Engineer: The target is a lipoprotein from Alphaproteobacteria, with this sequence: MADAASAAGAQMPEAGDEAPFDPKYQGIETRLLDGDLVSFNVRMRGARTGEDVSRYAECAAAQYTLIRGYGFARHVRTKVAETGGLWQADAVYTISESLPKGFKTIDAEVTTAACVESGIPTV

The starting antibody Fv, numbered sequentially along each chain, is: VH: QVQLVQSGAEVKKPGASVKVSCKASGYTFLEYYIEWVRQAPRQGLEWMGEIFPSPGGTRLNQKFKDRVTMTRDTSTSTVYMELSSLRSEDTAVYYCARNAIGIRMAYWGQGTLVTVSS VL: DIVMTQTPLSLSVTPGQPASISCRSSQSVLDEFGIPQLYWYLHKPGQPPQLLIYEDSNRASGVPDRFSGSGSGTDFTLKISRVEAEDVGVYYCMQSTEDSATFGGGTKVEIK

Structure prediction before any mutation:
Amino acid sequence: MADAASAAGAQMPEAGDEAPFDPKYQGIETRLLDGDLVSFNVRMRGARTGEDVSRYAECAAAQYTLIRGYGFARHVRTKVAETGGLWQADAVYTISESLPKGFKTIDAEVTTAACVESGIPTV
Amino acid sequence: QVQLVQSGAEVKKPGASVKVSCKASGYTFLEYYIEWVRQAPRQGLEWMGEIFPSPGGTRLNQKFKDRVTMTRDTSTSTVYMELSSLRSEDTAVYYCARNAIGIRMAYWGQGTLVTVSS
Amino acid sequence: DIVMTQTPLSLSVTPGQPASISCRSSQSVLDEFGIPQLYWYLHKPGQPPQLLIYEDSNRASGVPDRFSGSGSGTDFTLKISRVEAEDVGVYYCMQSTEDSATFGGGTKVEIK
């Protein structure tokens, strides 16, 4: 079980004897659900916390939103699991033409650009 | 290593204005919005409003909307909260806070004490 | 206007004993997906508020598992299974909407 609030831990890795942060992003599976809901299932190794894999799913959602011709997505939930070093996230977002702004809303252009700059695959 | 570093304590007279800054680092500034919360002495937490650094829009608590202005400077990754027409009951510690993915007010600045006294 | 009511106003707890804090909203805090938008924060003296619980029952990163949240659409509880000295402070529930956030009045937790 990982904690989405562990975004605070995204300030790691710290310097020291530890190897550098070396994420291995291992794919995105997108599924359309009922209504305007979309599921993003992502897998990675080398995550420091569940925040890294949740971020990967967010990047997928942002790019998918742009592909659909929209500017914003709204986060519904993200579930994270880790087994034997493999981190998985199942993130659900709504993608629609007129999502309101708010703390659950991501700006797809801004987020996609940040993901690219950070080296996080979006597709 | 999200960090929100706020400006220092201020002492103001009634009727004056105060402008508190919140400098963000450790993330892409335009990606996340910033909220402001205050706490008066011996009182609870009170939400004041939020600003989206892109495009700069705000949503404000109706209690403060005529006296509060929130702005940002994208070149310095800094948001500002300005409260005008200060009253003694505006004496409080003012905090900025940033959201996380789907989570409100996950990261907080250190707080700025504003004292309003005659 | 959502009103958030916390009880008790204060608790004095022997170290190692459990504590329970209640929060009631004047209306449902469920969002359109049925997810309770209910948060718990701890405000320790001299520190900024710290997120403990989001969406009723999810612990924030770094929060010990002695903290747990539960509830329904209007009635919520924060439990501390064994209170430690570092848990002293004022606990706030908060409801969240797109246009606002409303904190409860707070519950002060002290050590006996």

Analyst: All structures and binding effects here are computed estimates, with no experimental test behind them.

Engineer: Is light-chain T97V expected to raise or lower affinity?

Analyst: Neither is expected. The threonine only grazes target F103, and valine makes no steady contact. The pose shifts and light-chain E98 loses its salt bridge to target R74, at no evident net cost. The starting design remains the reference.

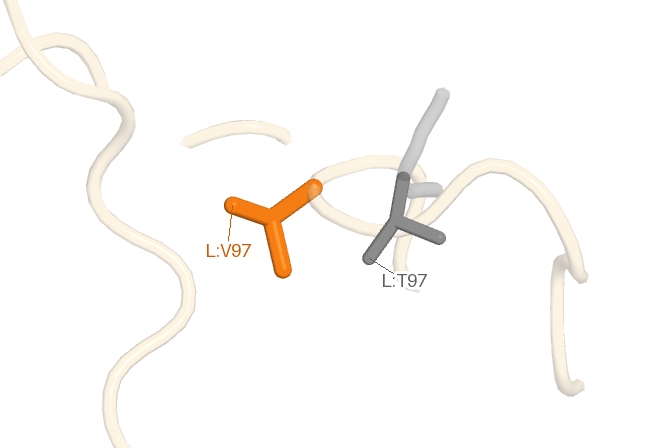
Light-chain T97V, with the old side chain gray and the new one orange; target residues, blue in these close-ups, are too distant to appear. In every panel, a dashed line is a polar contact in that particular model; the discussion ignores those that don't recur across predictions.

Engineer: Could heavy-chain E31R weaken the interaction?

Analyst: Yes, it is predicted to, so it is dropped. Glutamate pairs with target R55, sits near the like-charged E58, and rests against target V110 and T111. Arginine pairs with E58 but faces R55, so reversing the charge just relocates the repulsion. The pose also moves, costing the hydrogen bond from heavy-chain Y32 to target R55, which may contribute to the decline.

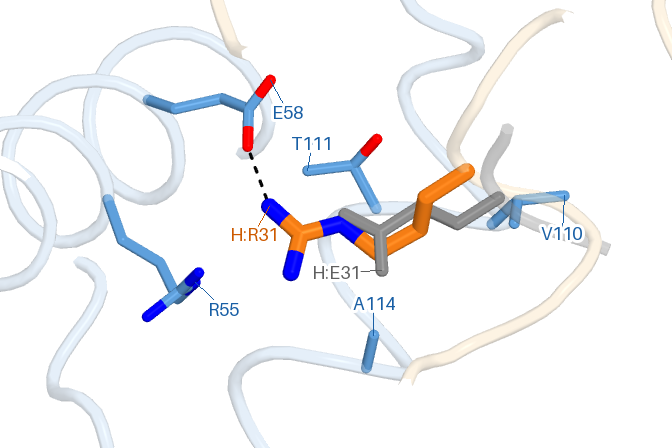
Heavy-chain E31R with target R55, E58, V110, T111 and A114.

Engineer: Rank heavy-chain Y33W against the reference: which binds more strongly?

Analyst: The variant is predicted to be stronger and becomes the reference. Like tyrosine, tryptophan lies against target loop residues G102 and F103, but it adds a hydrogen bond to the G102 backbone. A broad ring with its own donor plausibly suits a glycine, whose backbone is easy to approach.

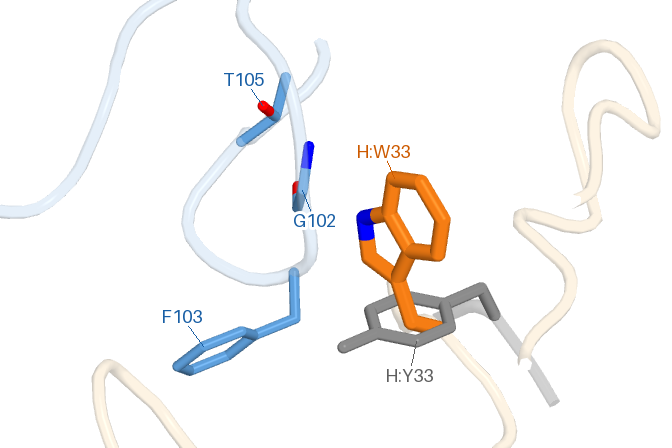
Heavy-chain Y33W with target G102, F103 and T105.

Engineer: Does heavy-chain E31V + light-chain F33L leave binding unchanged?

Analyst: Yes, predicted binding is about the same, and neither is kept. Valine gives up both the salt bridge to target R55 and the repulsion from E58. Leucine holds on to target V76 but trades L37 and T94 for R77 and V92. The shifted pose adds hydrogen bonds to target T105 and D107, so gains and losses may cancel.

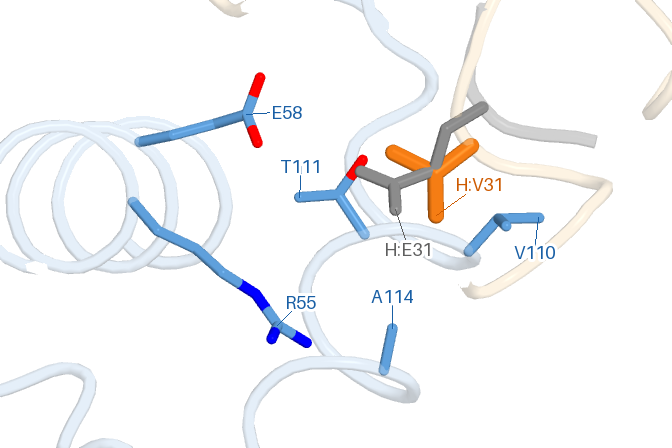
Heavy-chain E31V with target R55, E58, V110, T111 and A114.

Engineer: Should heavy-chain R59E + light-chain D99A enhance or reduce affinity?

Analyst: It is expected to do neither, so the reference stands. Heavy-chain position 59 touches target K101 with either charge, and the glutamate forms no salt bridge there. Light-chain position 99 has no steady contact before or after. As the pose moves, light-chain E98 again loses target R74 without an overall penalty.

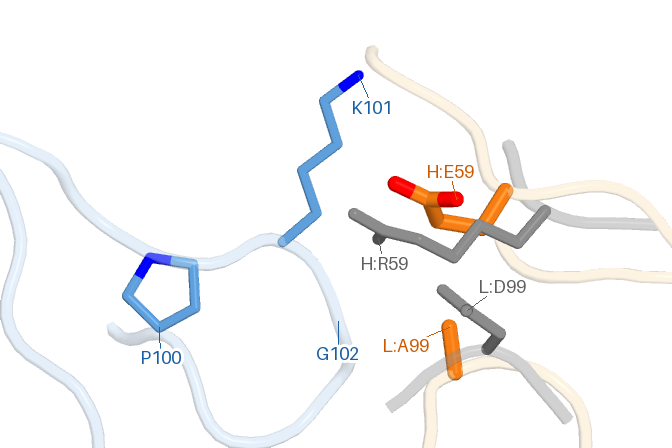
Heavy-chain R59E + light-chain D99A with target P100, K101 and G102.

Engineer: Could light-chain E98D weaken the interaction?

Analyst: Unlikely; modelled binding stays similar, and the glutamate is retained. The shorter aspartate still reaches target R74, although it no longer touches K101. Either acid seems to serve here.

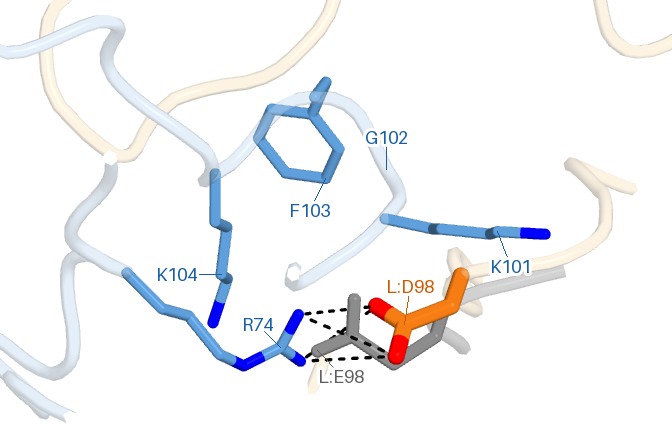
Light-chain E98D with target R74 and K101 through K104.

Engineer: Which binds more strongly, heavy-chain I101L + R104V or the reference?

Analyst: They look equivalent in the predictions, so the pair is set aside. Isoleucine lies against target S54, R55, E58 and H75, whereas leucine meets E51 in a shifted pose. Valine preserves the arginine's contact with target F103, suggesting that this contact needs no positive charge. Heavy-chain W33 loses target G102 but picks up L99 and T105.

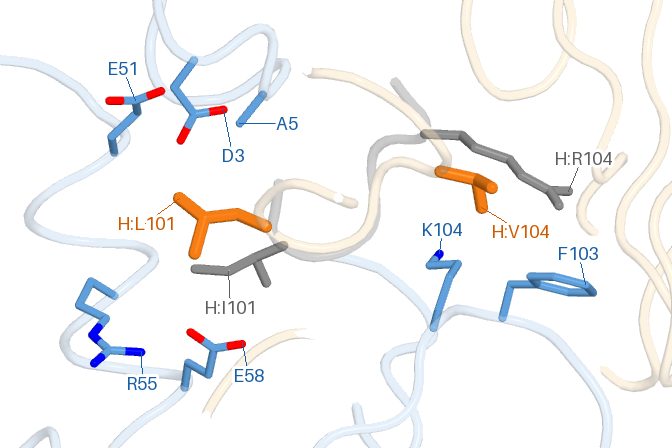
Heavy-chain I101L + R104V with target residues including E51, R55, E58 and F103.

Engineer: Does light-chain F33M leave binding unchanged?

Analyst: No, predicted binding goes down, and phenylalanine stays. Its ring covers target L37, V76 and T94; methionine keeps the first two, and the pose shifts. A flexible chain may fit this largely nonpolar patch less well, though the earlier pair containing leucine suggests a ring is not essential.

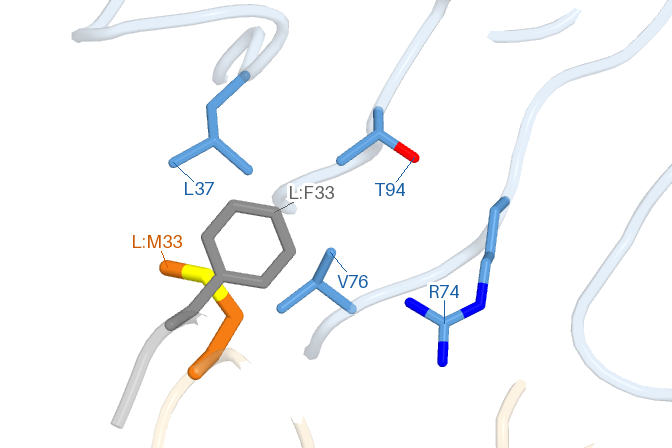
Light-chain F33M with target L37, R74, V76 and T94.

Engineer: Is heavy-chain N99D + light-chain S96A expected to enhance or reduce affinity?

Analyst: It is expected to reduce it, so both are discarded. Heavy-chain position 99 still rests on target F103, and light-chain position 96 still only brushes it. Heavy-chain W33 loses its contact with that ring, despite gains elsewhere. A charge beside a hydrophobic ring could be costly, but this round cannot separate the mutations.

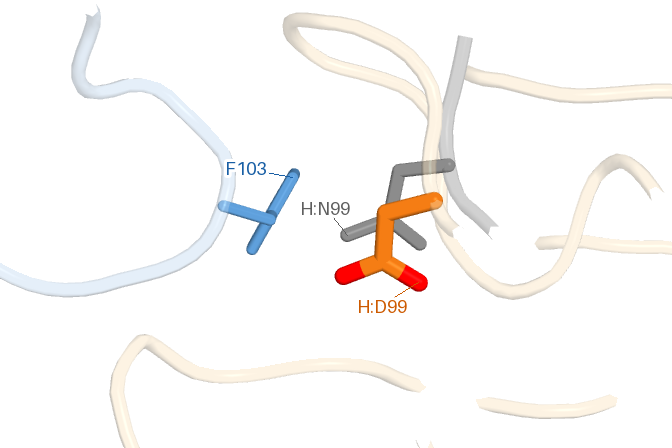
Heavy-chain N99D with target F103.

Engineer: Could heavy-chain N99D + light-chain T97S weaken the interaction?

Analyst: Yes, the predicted loss is large, and neither is kept. Aspartate only skims target F103, where asparagine sat against it, and serine gains a faint contact with the same ring. The pose shifts too. Both pairs containing N99D fare worse, which casts suspicion on the aspartate without isolating it.

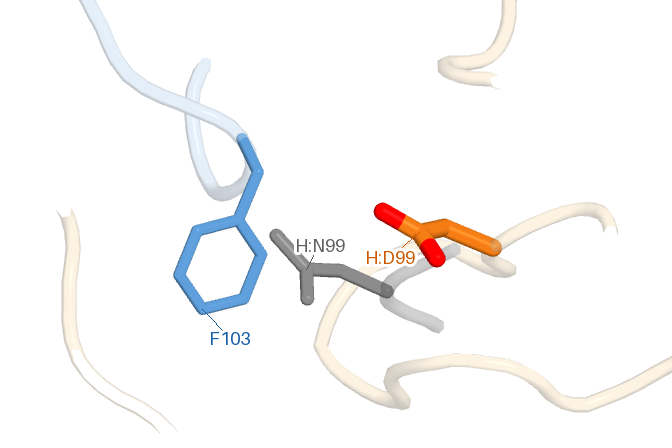
Heavy-chain N99D beside target F103.

Engineer: How does light-chain E32Y rank against the reference?

Analyst: The reference is predicted to bind far more strongly and is retained. Glutamate forms a salt bridge with target R74, while tyrosine finds no steady partner and the pose moves. This bridge appears to matter much more than the one light-chain E98 makes to the same arginine.

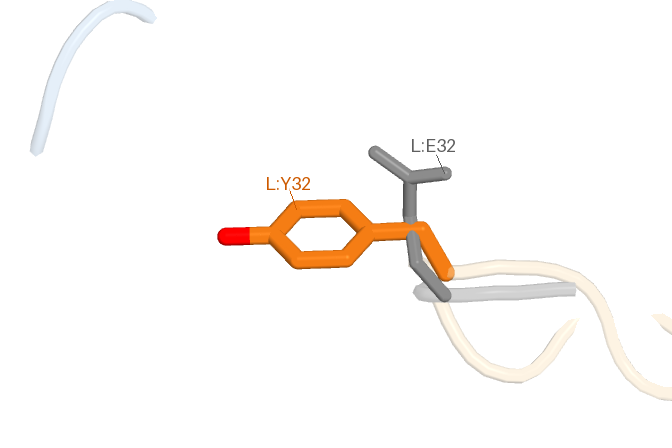
Light-chain E32Y, with the old binder laid onto the new pose and no target residue near enough to draw.

Engineer: Does light-chain Q37W leave binding unchanged?

Analyst: Yes, computed binding is about level, so glutamine stays. It only brushes target F103 and K104, whereas tryptophan presses against both and R74. However, heavy-chain W33 loses its hydrogen bond to target G102, and heavy-chain N99 loses target F103. The extra bulk may simply exchange old contacts for new ones.

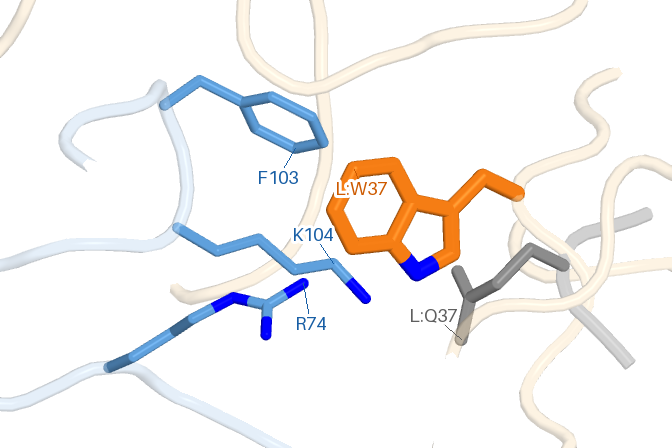
Light-chain Q37W with target R74, F103 and K104.

Engineer: Should heavy-chain P55R raise or lower affinity?

Analyst: It is expected to raise it, and this becomes the reference. Proline has no steady contact, while the long arginine reaches target F72. Hydrogen bonds also appear from heavy-chain W33 to the target T105 backbone and from heavy-chain S54 to target D107. Both the added reach and release from proline's backbone constraint could help the loop settle.

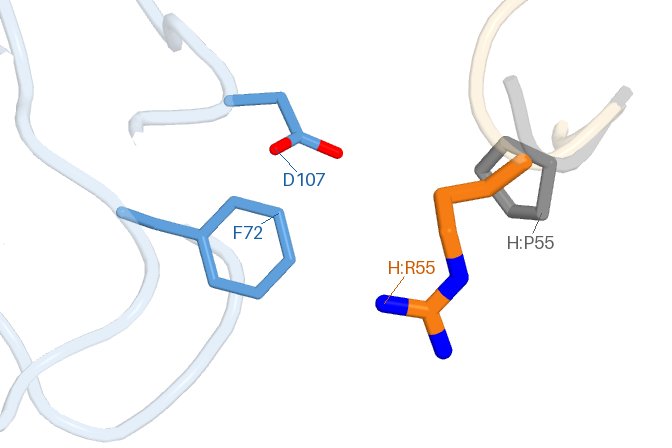
Heavy-chain P55R with target F72 and D107.

Engineer: Could heavy-chain I101V weaken the interaction?

Analyst: Unlikely; it is predicted to stay similar, and the reference holds. Isoleucine contacts target S54, R55, E58 and H75, while the smaller valine only grazes E58 and Y93. That extra packing apparently contributes little.

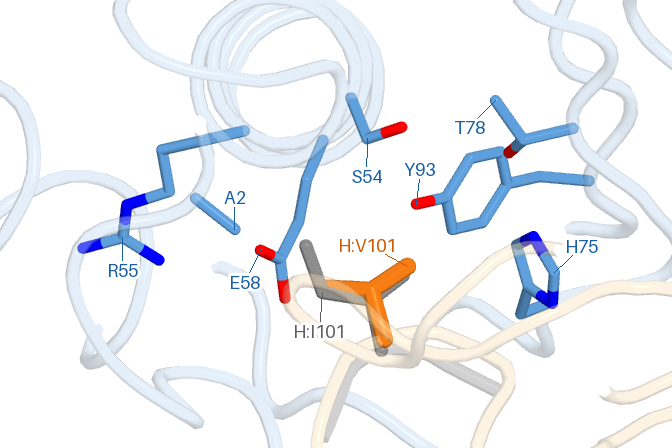
Heavy-chain I101V with target residues including S54, R55, E58, H75 and Y93.

Engineer: Which binds more strongly, light-chain S96T or the reference?

Analyst: Neither, by prediction, so serine stays. Threonine's extra methyl group turns a glancing touch on target F103 into firmer packing, with no evident benefit.

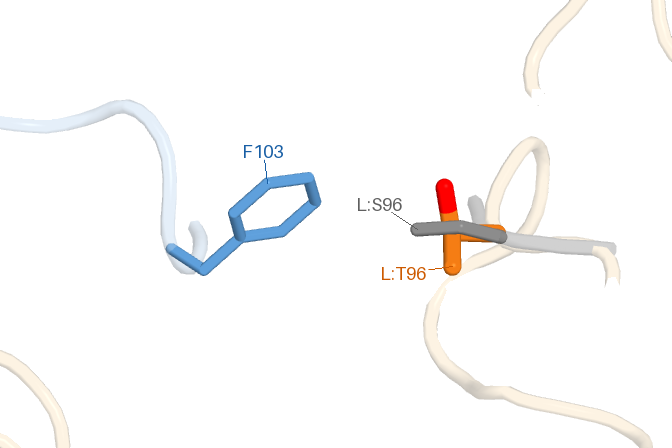
Light-chain S96T with target F103.

Engineer: Does heavy-chain E31V + I101V leave binding unchanged?

Analyst: No, predicted binding goes up, and both enter the reference. Heavy-chain V31 only brushes the target, shedding the bridge to R55 and the repulsion from E58. Heavy-chain V101 keeps target S54 and E58. Elsewhere, heavy-chain R98 gains a salt bridge to target E51, heavy-chain Y107 meets that same glutamate, and light-chain S61 reaches target T49.

Since I101V alone changes little, E31V seems to contribute, but it is never tried alone and brings no gain alongside light-chain F33L. Two small neutral side chains may together let the antibody sit better against this helix.

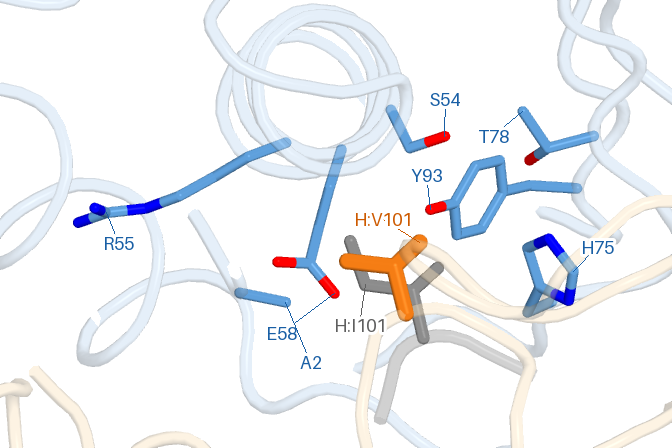
Heavy-chain I101V with target residues including S54, R55, E58 and H75.

Engineer: Is light-chain F33N expected to enhance or reduce affinity?

Analyst: Neither is expected, and phenylalanine is retained. Asparagine keeps target V76 and loses L37. The contacts do not explain why this small polar residue is tolerated when methionine, on an earlier reference, is not.

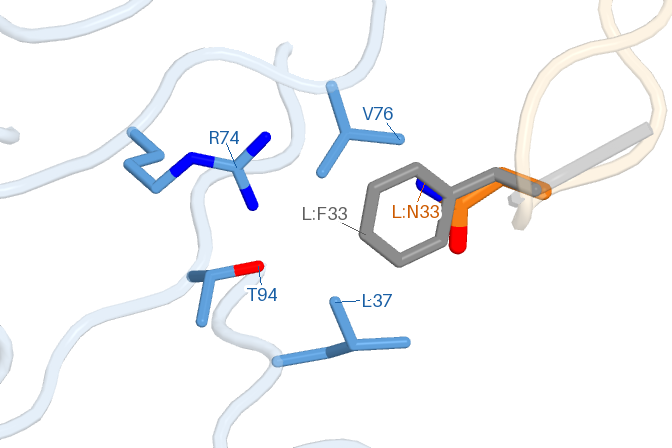
Light-chain F33N with target L37, R74, V76 and T94.

Engineer: Which design is best overall?

Analyst: The one carrying heavy-chain E31V + Y33W + P55R + I101V. It is predicted to bind far better than the start, with a confidently modelled interface: VH: QVQLVQSGAEVKKPGASVKVSCKASGYTFLVYWIEWVRQAPRQGLEWMGEIFPSRGGTRLNQKFKDRVTMTRDTSTSTVYMELSSLRSEDTAVYYCARNAVGIRMAYWGQGTLVTVSS VL: DIVMTQTPLSLSVTPGQPASISCRSSQSVLDEFGIPQLYWYLHKPGQPPQLLIYEDSNRASGVPDRFSGSGSGTDFTLKISRVEAEDVGVYYCMQSTEDSATFGGGTKVEIK

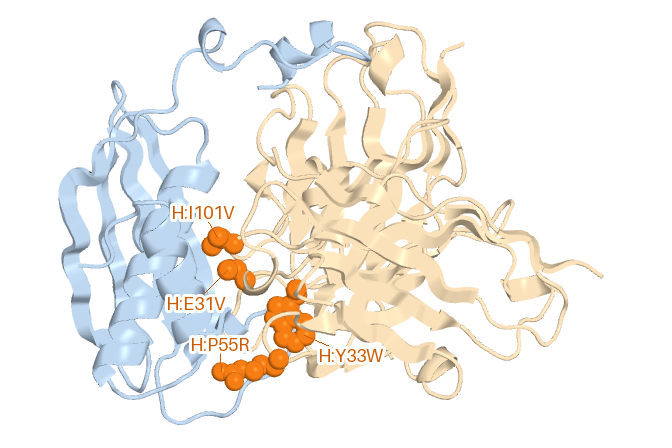
The final complex, with the target pale blue, the binder pale orange and the side chains that differ from the start as orange spheres.

Engineer: What does this target want from a binder?

Analyst: The predictions favor tryptophan at heavy-chain 33, covering target G102 and F103 and hydrogen bonding to the backbone of G102 and T105. They favor arginine at heavy-chain 55, which in the final model rests on target F72 and pairs with D107, a residue also held by heavy-chain S54. Near the mixed charges of target R55 and E58, they prefer valines at heavy-chain 31 and 101 together, with heavy-chain R98 and Y107 engaging target E51.

On the light chain, they favor keeping the acid at position 32 opposite target R74. Light-chain D31 also pairs with target K104, though it is never varied. Phenylalanine at light-chain 33 suits target L37 and V76 without being the only option.

They argue against light-chain E32Y and F33M, heavy-chain E31R and, less certainly, an acid at heavy-chain 99 beside target F103. Extra light-chain bulk against that ring brings no predicted gain.